Client: The target is dTTP/UTP pyrophosphatase from Alcaligenaceae: MMTPPFIYLASASPRRHELLKQIEVHHEVLRVPEADEGEDEPIFPGEAPADYVVRTAREKAQRALSYLQASTHTIEIRPILAADTCVILNGQVIDKAHSDHDVRQSLQILSGQEHEVHTHLVLITPQHTLERSSINKLRMRKLSDAEIEHYVRSGEGIGKAGGYAIQGLGAMLIERLEGSFTGVVGLPLSDTWELLKTLKAQ

The starting nanobody is: QVQLVESGGGLVQPGGSLRLSCVASGFTVSRYRMNWFRQAPGKEREFVAGVSRGGGFTYYADSVKGRFTVSRDDAKNTVYLQMNSLKPEDTGVYYCKRSRNSERPDLWGQGTQVTVSS

The predicted pose of the binder on its target:
């Protein structure tokens, strides 16, 4: 029976922390200083959303590894798990919501449409980089203005890619999901387990 | 110095057009959702239009939908608002806003006056 290694989680997402606890992976949240411009990376001209999410997850992982290596006098080197999640509609990234206004806007454009949720995982050490993409298809039900305002008032969508979370109140928004439920939440646990198993076999 | 500077406002007759510009300095707009708000005398600021990072989505208040077009040129660190078919009720001070994220608060410009009057 595989015992997962003790790892760092390079993510501020409480959902990813809870998901790792759900599969009993011992970990510590590694808080990496952010760039001066904030958390969101630019989308490059012509960059496909799938490439964007891969690039940003890789950058997050590499920043965490560099930070850890620069801090070895006080912080032990361990495997680092990083991830990034994007909501994609009609080939375009929907920004993370930071306010009620953002949540309202996101739900207005997602309403009644199919969209994708991509989560890219990077498990990195000084010697290895392992990666996996979780690609999920969702259908959001057509929403009335009253339903949108009901969700906005909950505050649940703030801090979320696409302005919503599929757990909790946001479960009422989603008519159909094809893919990994935990991948949509923010950390595909089956893929995470497989990456940890692969790293252990190294 | 981190700032947003709006320009292009003025006096225009009903049915006319104006194009507003918002130039950012001290930071890179490409990392942010950008918005236009307006404020008539004695009223609260109201949302007018917004554009997502990369320009993939645009958002409009119902009162301006079909008449106004928001855009961004990240290479020039600039956001635009094209206002067509202007009405007297569009009169007000127009503000450019860099939307907050988890680490940076909202940033507002100083505003540019738009007056629609015959």
């Amino acid at each position: 029976m595989m015992t997962p290694p003790f790892i760092y989680l390079a993510s501020a997402s409480p959902r990813r922390h809870e998901l790792l606890k759900q599969i009993e992976v011992h970990h510590e949240v590694l808080r990496v200083p952010e760039a001066d411009e904030g958390e969101d990376e630019p989308i490059f001209p012509g960059e496909a959303p799938a490439d964007y999410v891969v690039r940003t997850a890789r950058e997050k992982a590499q920043r965490a590894l560099s930070y850890l290596q620069a801090s070895t006098h006080t912080i032990e080197i361990r495997p680092i798990l990083a991830a990034d999640t994007c909501v994609i509609l009609n080939g375009q990234v929907i920004d993370k919501a930071h306010s009620d206004h953002d949540v309202r806007q996101s739900l207005q454009i997602l309403s009644g449409q199919e969209h994708e949720v991509h989560t890219h995982l990077v498990l990195i050490t000084p010697q290895h980089t392992l990666e996996r993409s979780s690609i999920n298809k969702l259908r959001m039900r057509k929403l009335s203005d009253a339903e949108i305002e009901h969700y906005v008032r909950s505050g649940e969508g703030i801090g979320k890619a696409g302005g919503y979370a599929i757990q909790g109140l946001g479960a009422m928004l989603i008519e159909r999901l094809e893919g990994s439920f935990t991948g949509v939440v923010g950390l595909p646990l089956s893929d995470t387990w497989e990456l940890l198993k692969t790293l252990k076999a190294q | 110095q981190v700032q947003l500077v709006e320009s292009g406002g003025g006096l225009v007759q009903p049915g006319g057009s104006l194009r507003l510009s918002c130039v950012a300095s001290g930071f890179t707009v490409s990392r942010y959702r950008m918005n236009w708000f307006r404020q008539a005398p004695g009223k609260e600021r109201e949302f007018v239009a917004g554009v997502s990072r990369g320009g993939g989505f645009t958002y409009y208040a119902d009162s301006v939908k079909g008449r106004f077009t928001v855009s961004r040129d990240d290479a020039k660190n600039t956001v635009y608002l094209q206002m067509n078919s202007l009405k007297p009720e569009d009169t007000g001070v127009y503000y450019c806003k860099r939307s907050r994220n988890s680490e940076r608060p909202d940033l507002w410009g100083q505003g540019t006056q738009v007056t629609v009057s015959s």

Consultant: All structures and outcomes here are computed predictions, with no experiment to confirm them.

Client: Numbering each chain sequentially, the first round is S52→G in the binder's CDR2. What happens?

Consultant: It is predicted to be harmful, so the starting design remains the reference. Serine and glycine both only graze target D95, so the contacts don't explain the loss. Glycine may make the loop too flexible.

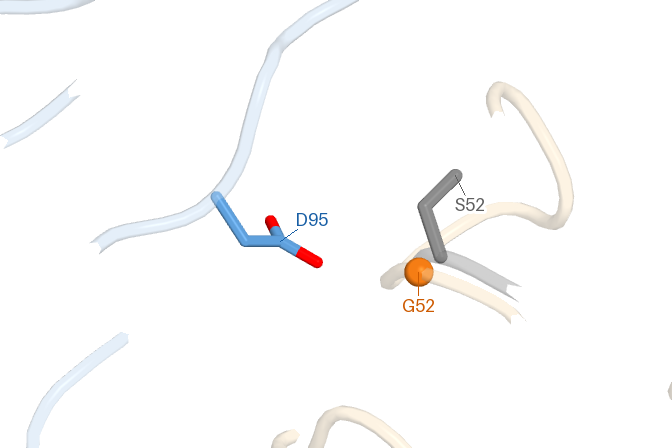
S52→G beside target D95, with the old side chain gray, the new one orange and target residues blue. Throughout, dashed lines are the polar contacts of just the one model drawn; the text counts only contacts that most of the models share.

Client: What about E103→I in CDR3?

Consultant: That is a far better predicted binder and becomes the reference. The glutamate lies against target G38 and E34, close to the latter's negative charge. Isoleucine keeps the G38 contact and is neutral, so the gain probably comes from relieving repulsion beside this acidic loop.

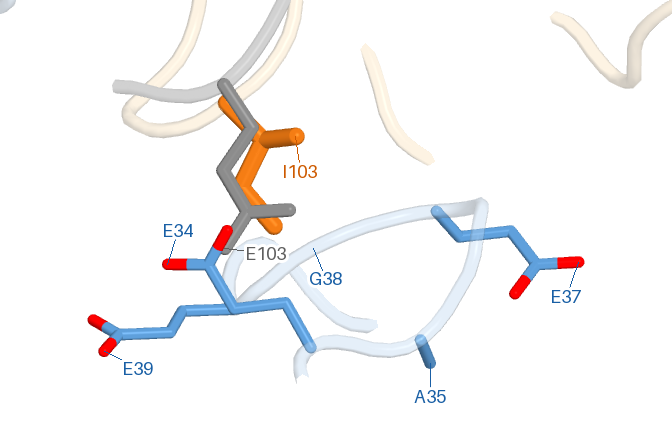
E103→I with target E34, E37, G38 and E39.

Client: And R31→H in CDR1?

Consultant: The calculation favors it, and it is carried forward. Both side chains rest against target E37 and P42. Histidine gives up arginine's salt bridge to target E41 but hydrogen-bonds to the D40 backbone, while binder T28 gains a backbone hydrogen bond to target E37. Fit may matter more than charge here.

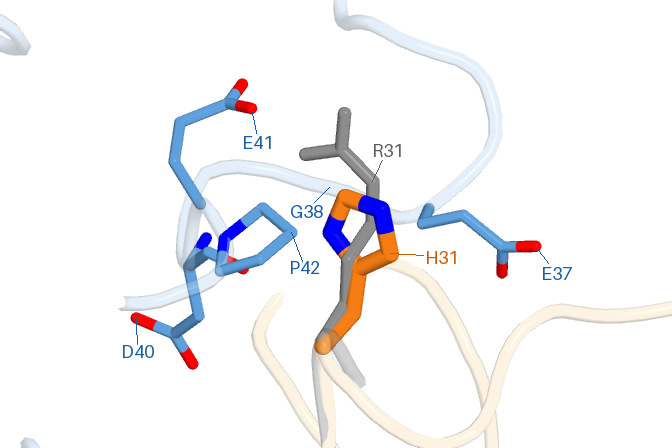
R31→H with target E37, D40, E41 and P42.

Client: How does R33→D, also in CDR1, fare?

Consultant: It is strongly disfavored, and the reference stands. Arginine forms salt bridges with target D95 and D102, whereas the aspartate variant cannot be placed reliably. A negative charge facing those carboxylates would plausibly turn attraction into repulsion.

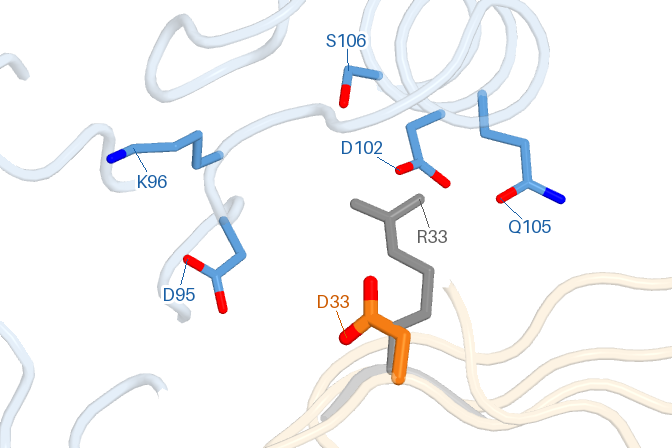
R33→D with target D95, K96 and D102.

Client: What does S102→G do in CDR3?

Consultant: It gives a much poorer predicted binder and is dropped. Either residue only brushes target E34, E39 and H98, but other contacts shift. Binder S30, Y32 and N101 lose touch with target P42, E37 and H98, respectively, although N101 gains a hydrogen bond to the target's D40 backbone. Serine may help hold the loop's shape.

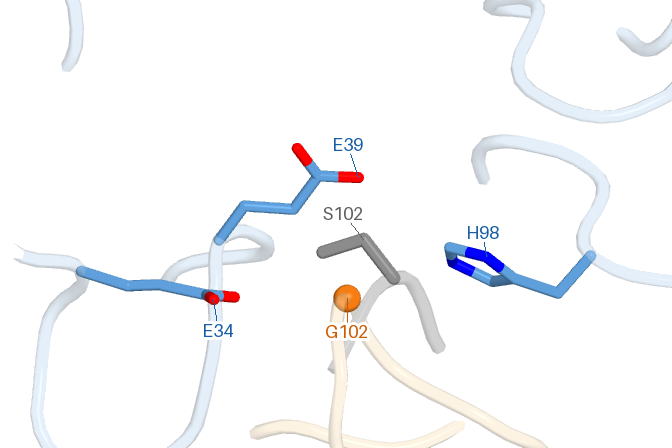
S102→G near target E34, E39 and H98.

Client: And S30→K in CDR1?

Consultant: The calculation disfavors it, so serine stays. Both residues touch target P42, but lysine makes no salt bridge, and binder T28 loses its backbone hydrogen bond to target E37. Simply adding positive charge near an acidic loop seems insufficient.

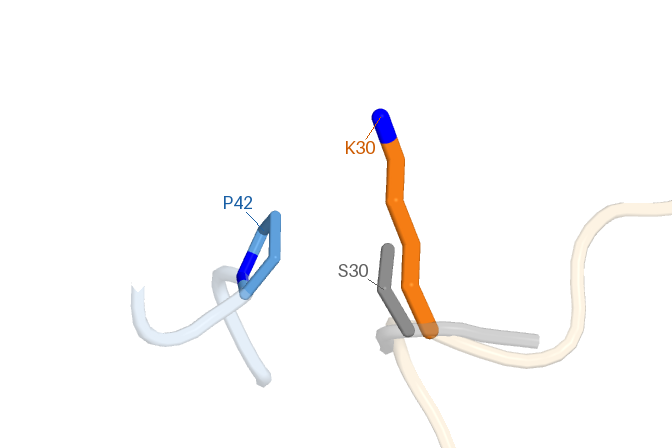
S30→K beside target P42.

Client: This round combines CDR1 and CDR2 changes, R33→K/Y59→F. What is the result?

Consultant: The pair is predicted to be helpful, and both join the reference. Lysine keeps the salt bridge to target D102 and still touches D95, though without arginine's salt bridge there. Phenylalanine lies against target Q105 and I109 as tyrosine does, suggesting that the hydroxyl is dispensable. The contacts offer no clear reason for the gain, and neither change can be credited alone.

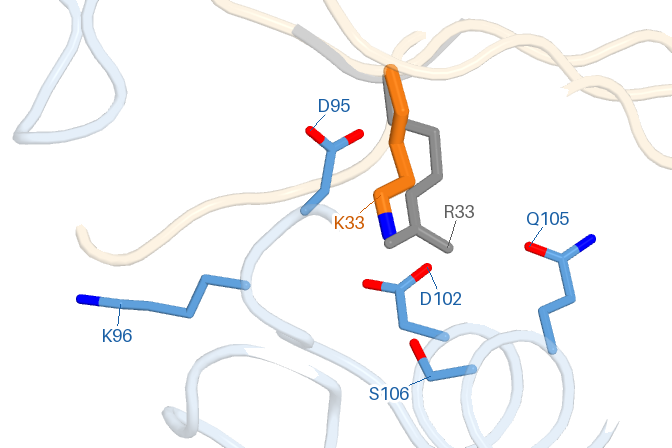
R33→K with target D95, K96 and D102.

Client: What follows from F59→I at that CDR2 position?

Consultant: A poorer predicted binder, so phenylalanine is kept. Isoleucine reaches the same target residues, Q105 and I109. A flat ring may cover this helix surface better than a branched side chain, though the contacts alone don't show that.

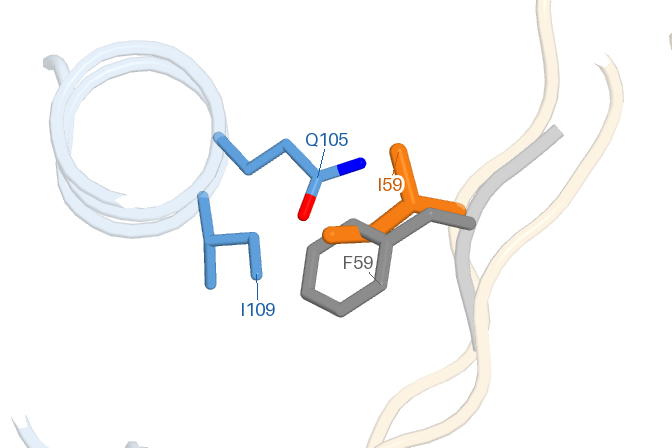
F59→I with target Q105 and I109.

Client: Back in CDR1, how about H31→N?

Consultant: It is predicted to be very harmful, and histidine stays. Asparagine loses the contact with target E37 and the hydrogen bond to the D40 backbone, and scarcely reaches P42. Binder S30 and Y32 also let go of target P42 and E37, while binder R53 picks up target I43. The smaller side chain probably cannot keep CDR1 seated on the acidic loop.

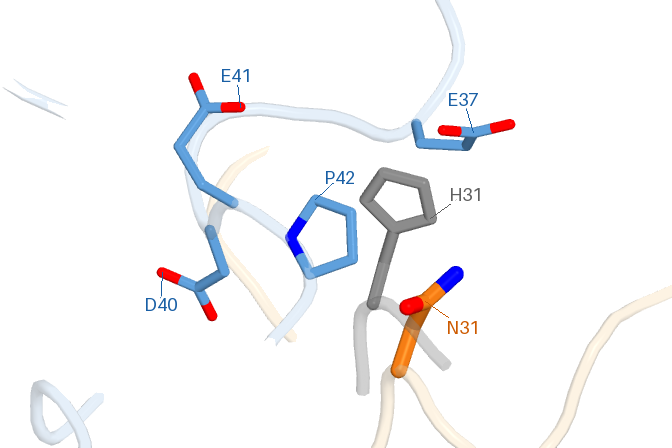
H31→N with target E37, D40, E41 and P42.

Client: And R100→L in CDR3?

Consultant: The calculation strongly disfavors it, leaving the reference as it is. Both residues lean on target H98, so the contacts leave the drop unexplained. One possibility is that arginine's charge offers longer-range attraction to this acidic site.

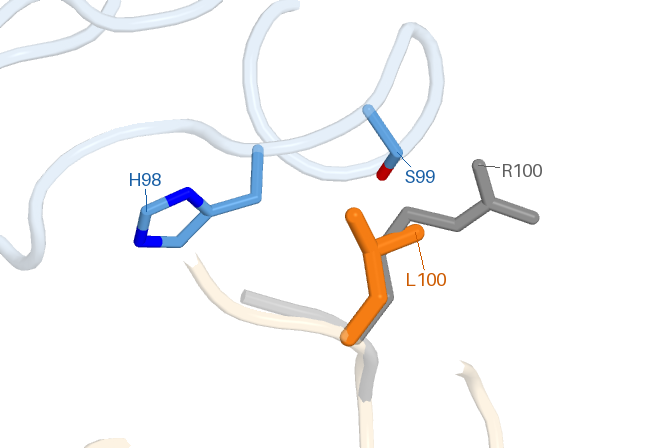
R100→L with target H98 and S99.

Client: What about its neighbor, N101→L?

Consultant: That is a far poorer predicted binder and is set aside. Asparagine hydrogen-bonds to the target's E37 backbone and touches H98. Leucine keeps H98, reaches target G159 and bonds through its own backbone to E39, but loses the E37 bond. Binder H31 and Y32 also lose hold of E37, while binder R53 gains target I43. A small polar side chain may be needed to organize the contacts around E37.

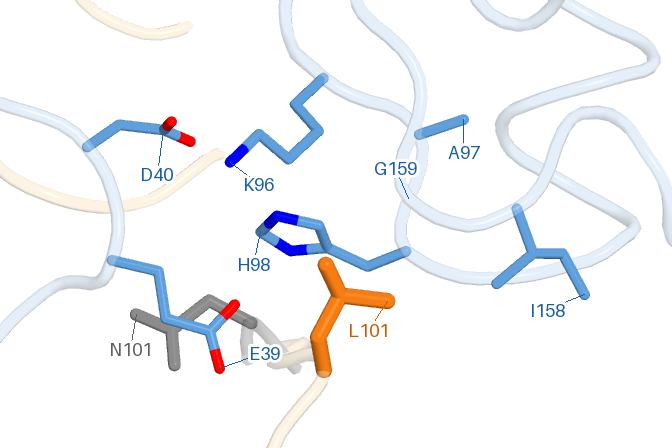
N101→L with target E39, D40, H98 and G159.

Client: How does F57→W/I103→P, in CDR2 and CDR3, compare?

Consultant: Together they are predicted to be harmful, and neither is kept. Phenylalanine nestles among target L89, Q92, V93, I94 and I109. Tryptophan occupies much the same patch, meeting V93 through a hydrogen bond to its backbone. Proline touches target E34, where isoleucine touches E37 and G38.

Elsewhere, binder T28 and Y32 gain hydrogen bonds to target E37, as does binder R100 to target H98, while binder S30 and N101 part from target P42 and H98. Extra hydrogen bonds evidently don't guarantee improvement, and either change could be responsible.

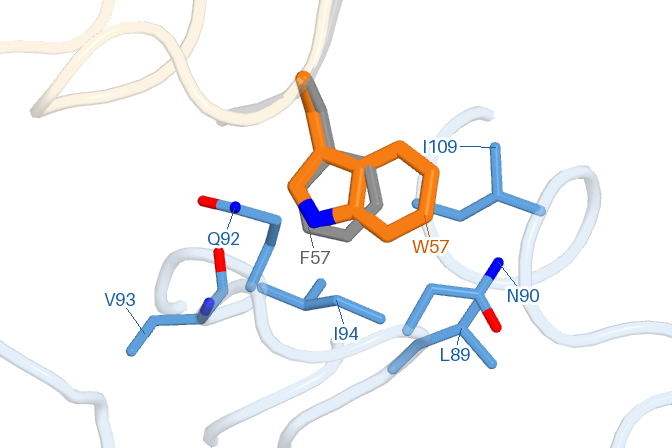
F57→W with target L89, Q92, V93, I94 and I109.

Client: What happens with R53→N in CDR2?

Consultant: It is heavily disfavored by the calculation, so arginine remains. On the target, arginine forms a salt bridge with D95, lies against D40 and D95, and hydrogen-bonds to Y52 and the E41 backbone. Asparagine retains only the bond from its own backbone to D95, and binder S30 and H31 lose contacts too. A short, neutral side chain presumably cannot span these partners.

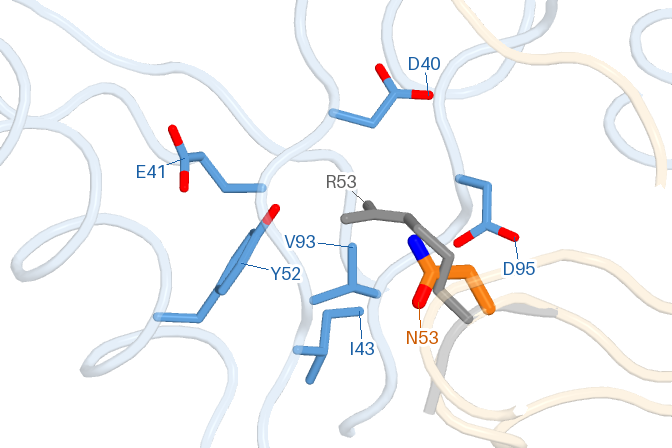
R53→N with target D40, E41, Y52 and D95.

Client: And N101→H in the binder's CDR3?

Consultant: It is predicted to be very harmful and is not adopted. Histidine touches target G38, E39, D40 and H98, with hydrogen bonds to G38 and D40, but lacks asparagine's bond to the E37 backbone. Binder S30, Y32 and R100 also stop resting against target P42, E37 and H98. As with leucine, a bulkier residue seems to gain contacts at its neighbors' expense.

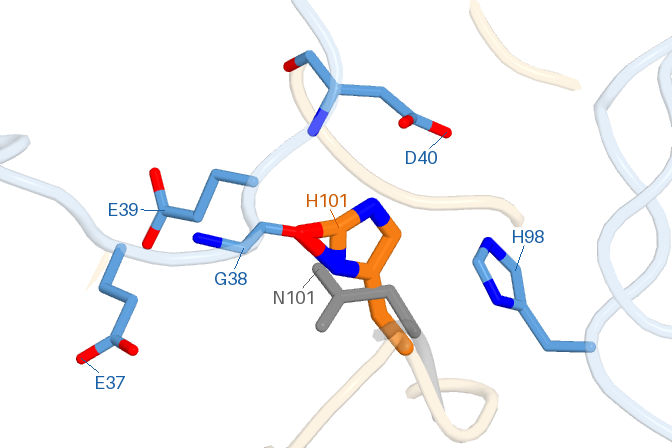
N101→H with target E37, G38, E39, D40 and H98.

Client: What about T28→A in CDR1?

Consultant: It is predicted to be harmless but no real improvement, so the reference keeps threonine. Threonine's backbone hydrogen-bonds to target E37, while alanine has no persistent contact, suggesting that this bond contributes little.

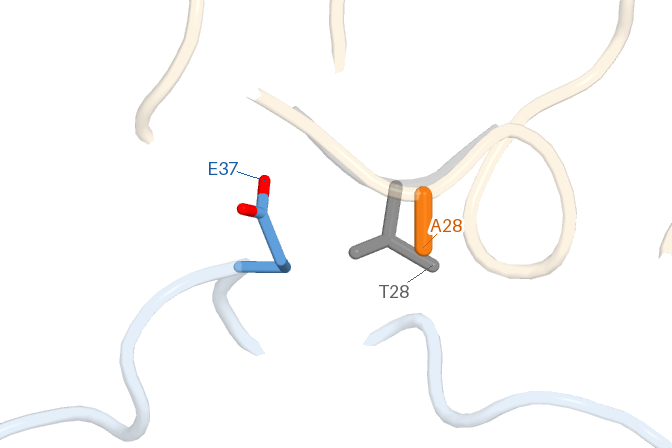
T28→A beside target E37.

Client: Which design comes out best overall?

Consultant: The one carrying R31→H/R33→K/Y59→F/E103→I, a far better predicted binder than the start, with a confidently modelled interface: QVQLVESGGGLVQPGGSLRLSCVASGFTVSHYKMNWFRQAPGKEREFVAGVSRGGGFTFYADSVKGRFTVSRDDAKNTVYLQMNSLKPEDTGVYYCKRSRNSIRPDLWGQGTQVTVSS

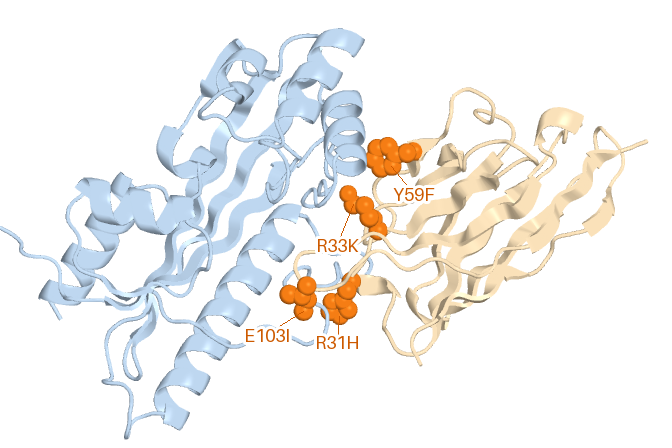
The final complex, with the target pale blue, the binder pale orange and side chains that differ from the start as orange spheres.

Client: So what does this target want from a binder?

Consultant: The predictions favor well-placed positive charge: binder R53 reaching target D95, a basic residue at 33 facing target D102, and arginine at 100 beside target H98. Along the target's acidic loop, from E34 to E41, they favor histidine at binder position 31, a small polar asparagine at 101 and neutral isoleucine at 103. Binder F57 covers the largely hydrophobic patch around target L89 and I94, and an aromatic ring at 59 suits the helix bearing target Q105 and I109.

They disfavor acidic residues at binder positions 33 and 103, glycine at 52 or 102, lysine at 30, asparagine at 31 or 53, and bulkier replacements at 101. New contacts count for little in these predictions when neighboring residues lose theirs.